Editing a nanobody against chorismate mutase

The target is chorismate mutase from Methanomicrobia, possibly a single domain of it: MDLSAVREEIRKIDLKIAELIKARTDLAIHVYKAKKEQNFAIVDNKQVEDVLRRAEEFAIANGLNSDAMKRIFEILIEMNTDEQERFLREGIE

The starting binder is a nanobody (VHH): QVQLQESGGGLVQAGGSLRLSCAVSGIDFSRSEMYWYRQAPGKQRELVAIISRKRLIYYADSAKGRFTISRDNTKNTVYLQMDNLKPEDTAVYYCNANRLGRGYWGQGTQVTVSS

Co-folded model of the target and the binder:
């Protein structure tokens, strides 16, 4: 595979990553509605710690930089939180 | 170790005011969502107000127009200004900080509003 073909494959992978980030972020509405149903009584989300732990474990098991992987998933979590805050501010039902 | 310390509670006559403070250490306060909750005797804990890391604010219906949440990131402190207090505002008020989905609670401060 020459350099041009490799760059094309990277571009395809980048699009898939972007699409998955969008899909993941779009789930924020469901998290928001669940919290709203409980009148925001629950603020602790143990599942987020599992997300970061799994990301680090995957990186270690696959020879990737685990600190970098953790930082990527922290950003994804923040993107999700930002969407939930927007829904709260806008009064989404 | 994450620590949240509420202060500013006390006894006040109806119509009066109190300012609650919550000092936070052991987490990145500027990137944390801050909450005030309250719990009256025999009742479930209820949300009072939220201030996000971007300073977006939400108030429960019981707090709107009377309570003001604010934060000072240089002092790692969140505030709740409570005006025109009513006997039904009597409760233990709890501070909560949330960072990356993990929540931390303070011990609470008692607010008692006499008629």
């Amino acid at each position: 595979m020459d350099l041009s073909a490799v760059r094309e494959e990277i571009r395809k992978i980048d699009l898939k990553i972007a699409e998955l980030i969008k899909a993941r972020t779009d789930l924020a509405i469901h998290v928001y509605k669940a919290k709203k149903e409980q009148n925001f009584a629950i603020v602790d989300n143990k599942q987020v710690e599992d997300v970061l732990r799994r990301a680090e474990e995957f990186a270690i098991a696959n020879g990737l930089n685990s600190d970098a992987m953790k930082r990527i998933f922290e950003i994804l979590i923040e993107m999700n939180t930002d969407e939930q805050e927007r829904f709260l501010r806008e009064g989404i039902e | 170790q994450v620590q949240l310390q509420e202060s500013g509670g006390g006894l006040v006559q109806a119509g009066g005011s109190l300012r609650l403070s919550c000092a936070v250490s052991g987490i990145d306060f500027s990137r944390s969502e801050m909450y005030w909750y309250r719990q009256a005797p025999g009742k479930q804990r209820e949300l009072v107000a939220i201030i996000s890391r971007k300073r977006l604010i939400y108030y429960a219906d019981s707090a709107k127009g009377r309570f003001t949440i604010s934060r000072d990131n240089t002092k790692n402190t969140v505030y709740l200004q409570m005006d025109n207090l009513k006997p039904e505002d009597t409760a233990v008020y709890y501070c909560n900080a949330n960072r990356l989905g993990r929540g931390y609670w303070g011990q609470g401060t008692q607010v008692t509003v006499s008629s």

The site is mostly helical, with a loop spanning the target's Asn39 to Asp44. Numbering runs sequentially along each chain, not by an antibody scheme. Structures and outcomes here are computed, with no assay behind them. Each candidate edits the nanobody's best version so far, the working design, which at the outset has no reliably modelled position on the target.

Candidate 1 is Arg53Asn/Lys54Tyr, replacing two basic CDR2 residues with no established contacts. Is it predicted to give the target a stronger partner than the working design?

Prediction: No, a weaker one. The binder still cannot be placed, so contacts offer no explanation, and the start is retained.

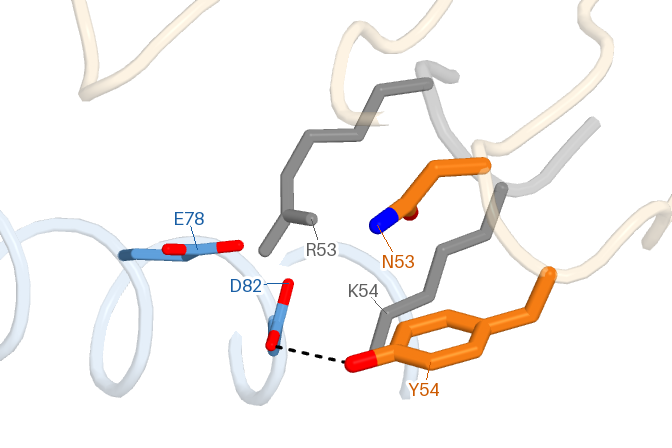
Arg53Asn/Lys54Tyr near the target's Glu78 and Asp82, with old side chains gray, new ones orange and target residues blue. Dashes in these pictures mark polar contacts in a single prediction; the discussion ignores those that don't recur across predictions.

Candidate 2 is Arg99Ser/Gly103Pro, at two CDR3 positions with no known partners. Could it tighten the modelled hold on the target?

Prediction: No, the hold is looser, and the edits are dropped. Proline restricts the backbone and removes its NH, but without a dependable pose the cause stays open.

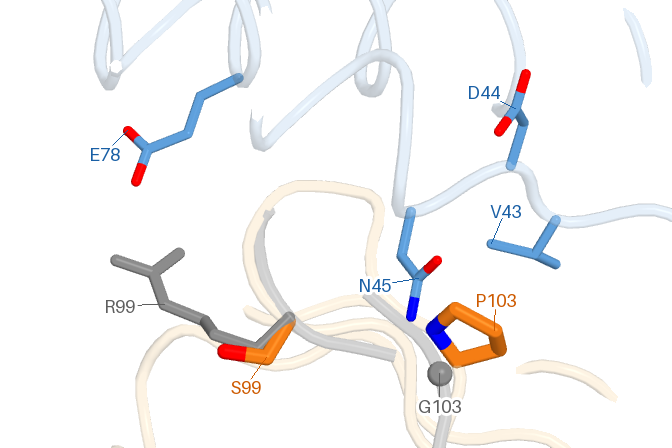
Arg99Ser/Gly103Pro with the target's Val43, Asp44, Asn45 and Glu78.

Candidate 3 is Ile50Leu/Gly103Asn, in CDR2 and CDR3, where neither old residue has an assignable contact. Does it weaken or strengthen predicted binding?

Prediction: It strengthens it greatly and becomes the working design. A definite pose emerges: Leu50 lies against the target's Glu85, while Asn103 rests on the target's Val43 and makes a backbone hydrogen bond with its Asn45. Support from two loops may settle the binder, though neither edit can be credited alone.

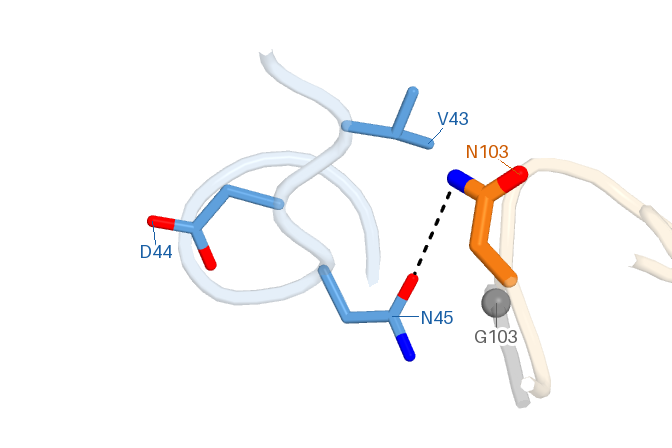
Gly103Asn beside the target's Val43, Asp44 and Asn45.

Candidate 4 is Asn98Met, at a CDR3 residue with no persistent target contact. Is this expected to make a better or a worse binder?

Prediction: A much worse binder, so it is set aside. Met98 only grazes the target's Thr81 and Glu85, while the binder's Tyr58 loses the target's Arg89 and its Leu100 loses the target's Ile77. In this background, the longer side chain may shift the binder.

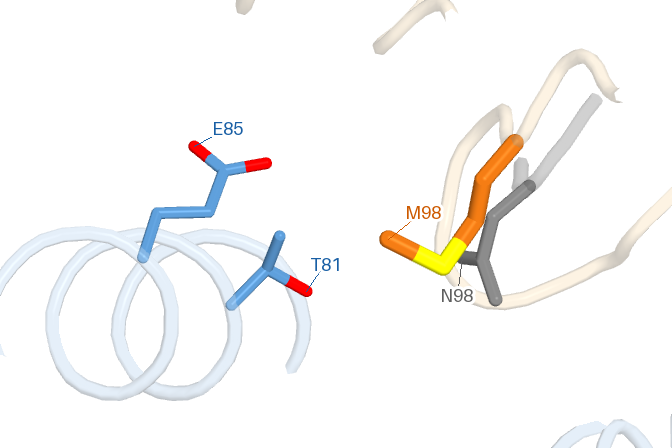
Asn98Met near the target's Thr81 and Glu85.

Candidate 5 is Asn103Asp, changing the CDR3 residue that meets the target's Val43 and Asn45. Does it raise, lower or preserve computed binding?

Prediction: It roughly preserves it, and Asn103 stays. Asp103 gives up the Val43 packing but keeps the backbone hydrogen bond to Asn45, which suggests that this bond does not need the side-chain amide.

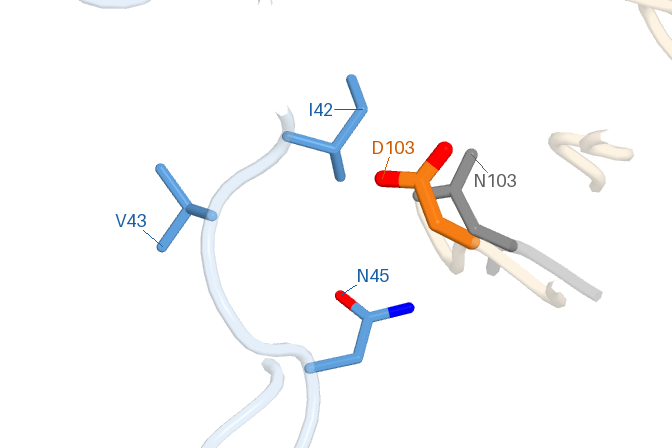
Asn103Asp with the target's Ile42, Val43 and Asn45.

Candidate 6 is Ser52Lys/Arg102Gln. Ser52 in CDR2 brushes the target's Glu85, and Arg102 in CDR3 brushes its Asn45. How does the variant compare with the working design in predicted affinity?

Prediction: It falls far short and is discarded. The pose becomes uncertain. Lysine might be too long for position 52, or the lost arginine might matter on this acidic surface.

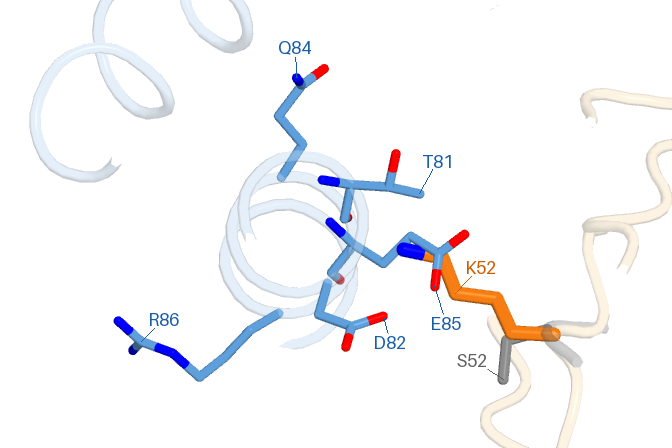
Ser52Lys, laid onto the earlier design's pose, near the target's Asp82, Glu85 and Arg86.

Candidate 7 is Tyr35Gln, at a CDR1 residue in light contact with the target's Glu85. Does the target gain a stronger predicted partner?

Prediction: No, a much weaker one, and Tyr35 remains. Gln35 finds no lasting contact. CDR3 gains hydrogen bonds to the target's Val43, Asp44 and Asn45, but the binder's Gln44, Leu47 and Tyr58 lose the target's Ala41, Phe40 and Arg89, respectively. The aromatic ring probably supports the overall fit more than its slight contact suggests.

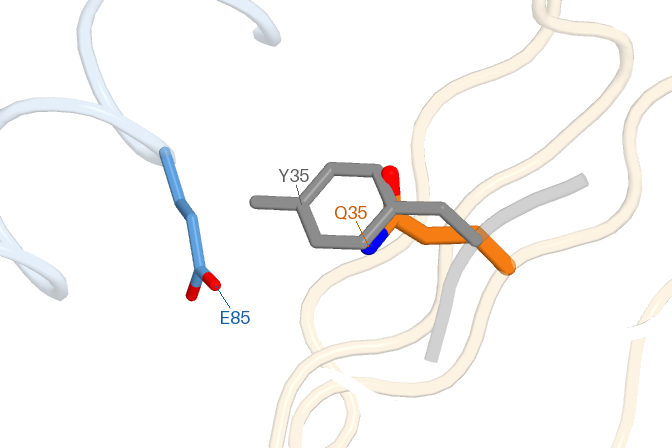
Tyr35Gln beside the target's Glu85.

Candidate 8 is Arg53Ser/Tyr58Phe, both in CDR2. Arg53 forms salt bridges with the target's Glu78 and Asp82, and Tyr58 leans on its Leu88 and Arg89. Could the modelled hold become tighter?

Prediction: No, it is far looser, and the pair is rejected. No reliable pose remains. Serine cannot replace the salt bridges, a plausible cause, although losing the tyrosine hydroxyl may contribute.

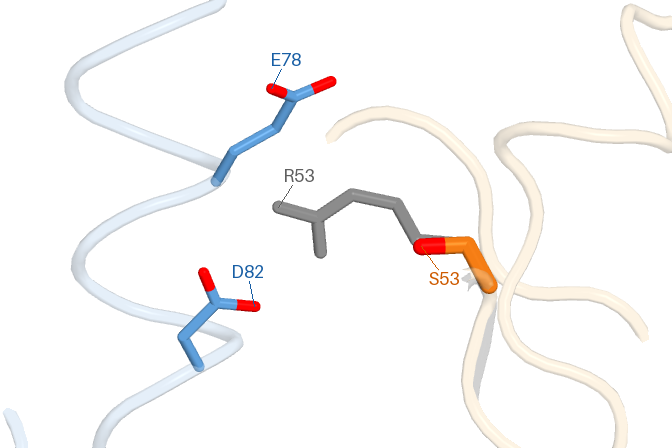
Arg53Ser, laid onto the earlier design's pose, near the target's Glu78 and Asp82.

Candidate 9 is Leu56Trp/Gly101Arg. Leu56 in CDR2 sits against the target's Arg89, and Gly101 in CDR3 skims its Asn45, Val48 and Ile77. Does computed binding weaken or strengthen?

Prediction: It weakens, so neither edit is kept. Trp56 still meets Arg89. Arg101 reaches the target's Val51 and Ile77 but approaches its like-charged Arg24, and the binder's Leu100 loses the target's Glu78. Repulsion or crowding could be responsible.

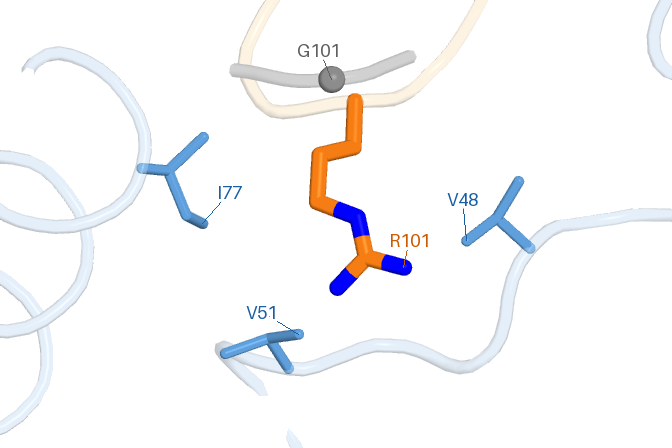
Gly101Arg among the target's Val48, Val51 and Ile77.

Candidate 10 is Arg53Ser/Gly101Leu, replacing the arginine paired with the target's Glu78 and Asp82 and the glycine near its Val48 and Ile77. Is a better or a worse binder expected?

Prediction: A much worse binder, with no trustworthy pose, and it is dropped. Both candidates carrying Ser53 fare badly, which points toward the lost salt bridges without clearing Leu101.

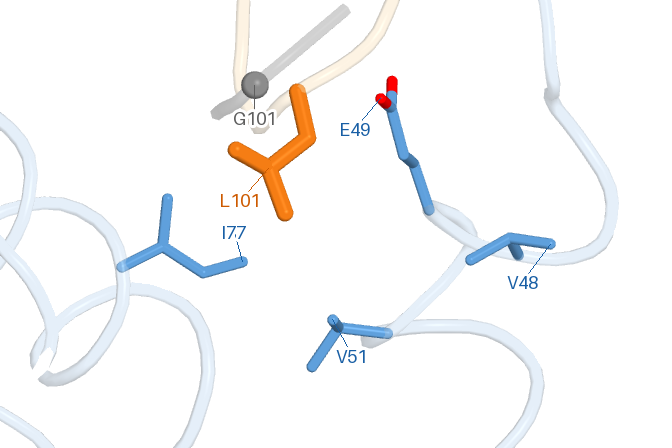
Gly101Leu with the target's Val48, Glu49, Val51 and Ile77.

Candidate 11 is Ser52Tyr/Asn103Leu. Ser52 just reaches the target's Glu85, and Asn103 engages its Val43 and Asn45. Is predicted binding raised, lowered or preserved?

Prediction: It is sharply lowered, and the working design stands. The binder's placement is unresolved. Tyrosine may overfill position 52, as lysine might have, but leucine could also unsettle CDR3.

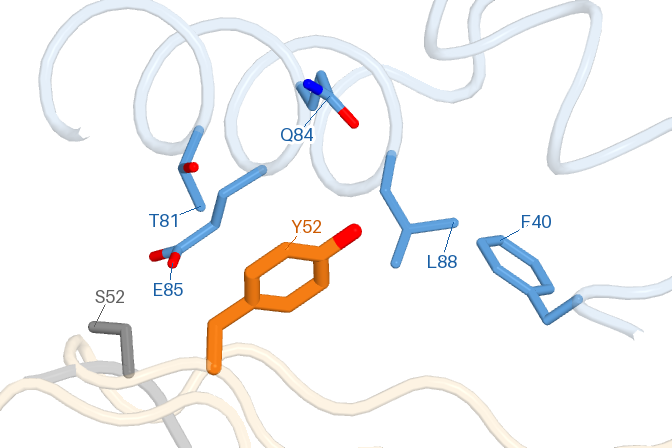
Ser52Tyr near the target's Phe40, Thr81, Glu85 and Leu88.

Candidate 12 is Tyr35Asp/Gly101Leu. Tyr35 grazes the target's Glu85, and Gly101 its Asn45, Val48 and Ile77. How does predicted affinity compare with that of the working design?

Prediction: It falls well short, with no settled pose, and is not kept. Aspartate removes the ring and would bring negative charge near Glu85, though the effect of Leu101 cannot be separated out.

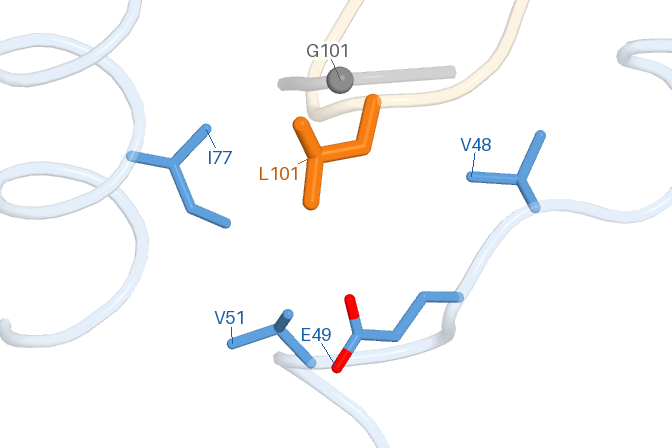
Gly101Leu beside the target's Val48, Val51 and Ile77.

Candidate 13 is Leu100Gln, at the CDR3 residue nestled against the target's Glu74, Ile77 and Glu78. Is this predicted to be a stronger partner?

Prediction: No, a far weaker one, so Leu100 stays. Gln100 retains only Glu74. The binder's Lys54 loses its salt bridge to the target's Asp82, while its Glu33 leaves the target's Thr81 and nears that like-charged aspartate. This patch seems to favor a nonpolar side chain, which can cover isoleucine and the glutamates' carbon stems.

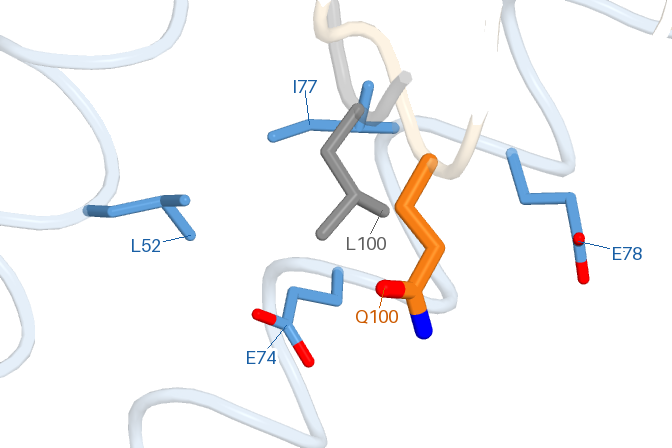
Leu100Gln with the target's Leu52, Glu74, Ile77 and Glu78.

Candidate 14 is Ser52Asp/Asn98Met. Ser52 lightly meets the target's Glu85, and Asn98 has no regular partner. Could the pair tighten the modelled hold?

Prediction: Yes, the hold is tighter, and this becomes the working design. Asp52 forms a salt bridge with the target's Arg89 despite lying near Glu85, Met98 settles against the target's Thr81, and the binder's Tyr35 hydrogen-bonds to Glu85. There are costs: the binder's Glu33 and Arg102 approach like charges on the target's Asp82 and Lys70, and contacts with its Phe40 and Asp82 are lost. Since Met98 alone fared badly, Asp52 appears to make the difference, though it is untested by itself.

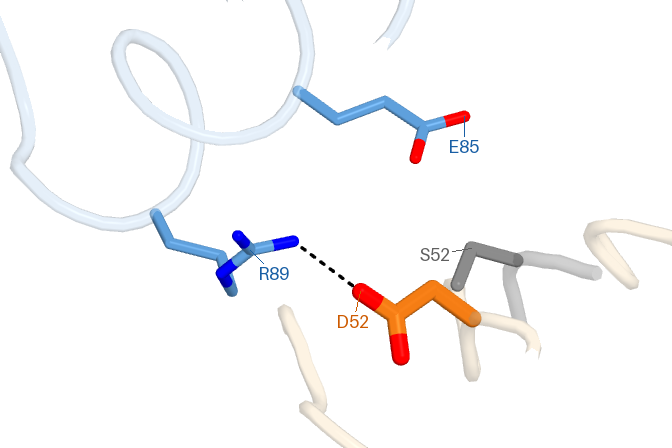
Ser52Asp with the target's Glu85 and Arg89.

Candidate 15 is Arg53Lys/Gly101Thr. Arg53 now lies along the target's Glu78 and bridges to its Asp82, while Gly101 skims its Asn45, Val48, Ile77 and Thr81. Does predicted binding weaken or strengthen?

Prediction: It weakens greatly, and the edits are abandoned. The pose is no longer dependable, although the charge is conserved. Lysine may lack arginine's reach and hydrogen bonding, or branched threonine may crowd CDR3.

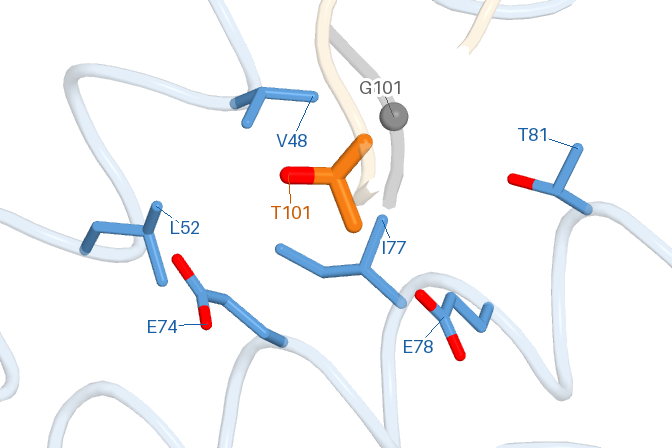
Gly101Thr near the target's Val48, Leu52, Ile77 and Thr81.

Candidate 16 is Glu33Ser. Glu33 in CDR1 presses against the target's Glu85 and shares the negative charge of that residue and nearby Asp82. Is the expected result a better or a worse binder?

Prediction: A better binder, and the new working design. Ser33 hydrogen-bonds to Glu85. The likely reason is that a small, neutral donor replaces repulsion with a favorable contact.

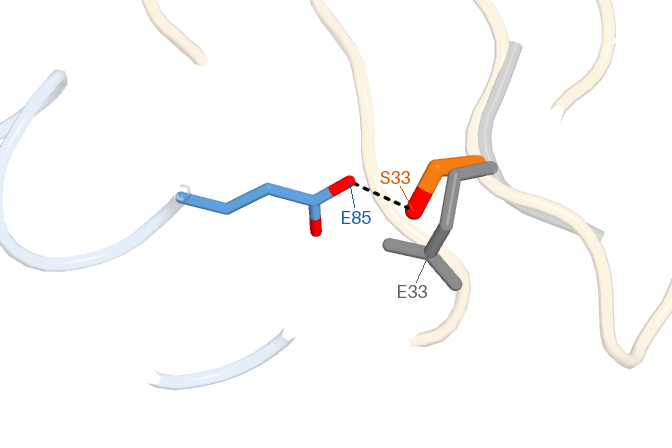
Glu33Ser beside the target's Glu85.

Candidate 17 is Gly101Leu alone, at the glycine that brushes the target's Asn45, Val48, Ile77 and Thr81. Does it raise, lower or preserve computed binding?

Prediction: It lowers it, so Gly101 remains. Leu101 and the binder's Leu100 both reach the target's Ile77, and the binder's Arg99 bridges to its Glu78. However, the binder's Arg53 loses Glu78 and its Gln44 loses the target's Ala41. Added bulk apparently rearranges the interface, consistent with the other candidates that replace this glycine.

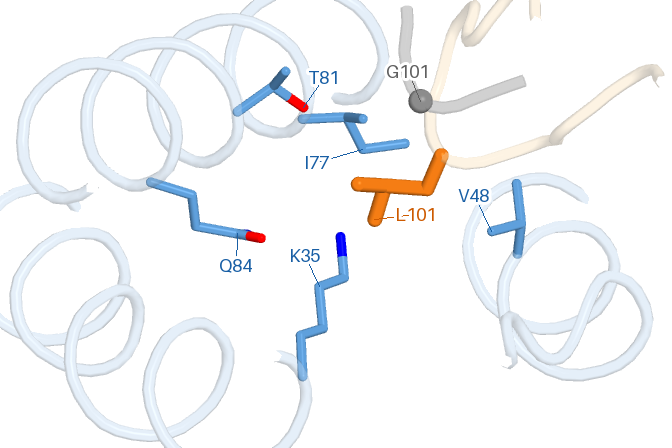
Gly101Leu near the target's Val48, Ile77 and Thr81.

Candidate 18 is Ser33Leu/Tyr58Val. Ser33 hydrogen-bonds to the target's Glu85, and Tyr58 covers its Leu88 and Arg89. How does predicted affinity compare with that of the working design?

Prediction: It falls far short and is discarded. The model cannot place the binder with confidence. Leucine lacks the hydroxyl and valine offers less surface than tyrosine, so either could be the cause.

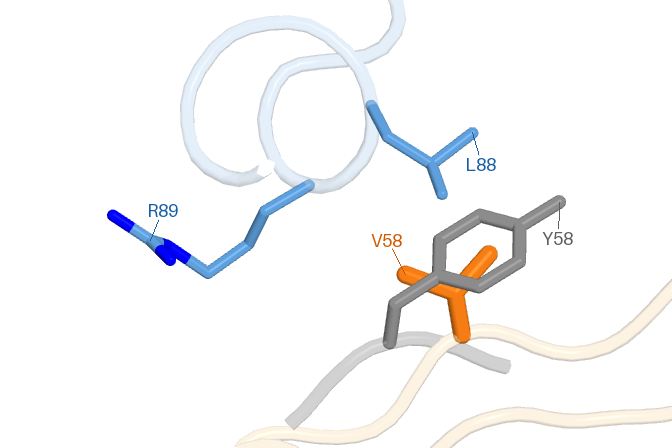
Tyr58Val beside the target's Leu88 and Arg89.

The best design overall is candidate 16, carrying Glu33Ser/Ile50Leu/Ser52Asp/Asn98Met/Gly103Asn. It has a confidently modelled interface and is predicted to bind far better than the start.

Its sequence is: QVQLQESGGGLVQAGGSLRLSCAVSGIDFSRSSMYWYRQAPGKQRELVALIDRKRLIYYADSAKGRFTISRDNTKNTVYLQMDNLKPEDTAVYYCNAMRLGRNYWGQGTQVTVSS

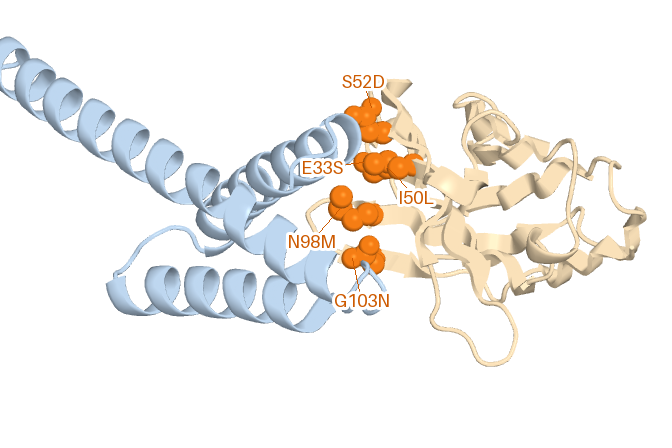
The final complex, with the target pale blue, the binder pale orange and side chains that differ from the start as orange spheres.

The predictions favor a binder that answers this target's charges locally. The binder's Arg31 and Arg53 pair with the target's Glu78, Arg53 also with Asp82, and Arg102 with Glu49 and Glu74. The target's Glu85 suits neutral hydrogen-bond donors, Ser33 and Tyr35, with Leu50 alongside. Its Arg89 suits a short acid, Asp52, and packing from Leu56 and Tyr58.

They also favor nonpolar cover: the binder's Leu100 over the target's Glu74 and Glu78, Leu47 against its Leu88, and Met98 against its Thr81, provided Asp52 is present. At the target's loop, the binder's Gln44 and Arg45 meet Ala41 and Trp105 meets Val43, while position 103 takes asparagine or aspartate and makes a backbone hydrogen bond with Asn45.

Single edits argue against glutamate at binder position 33, glutamine at 35 or 100, and leucine in place of Gly101. Paired edits caution, less firmly, against large residues at 52 and against replacing Arg53 or Tyr58.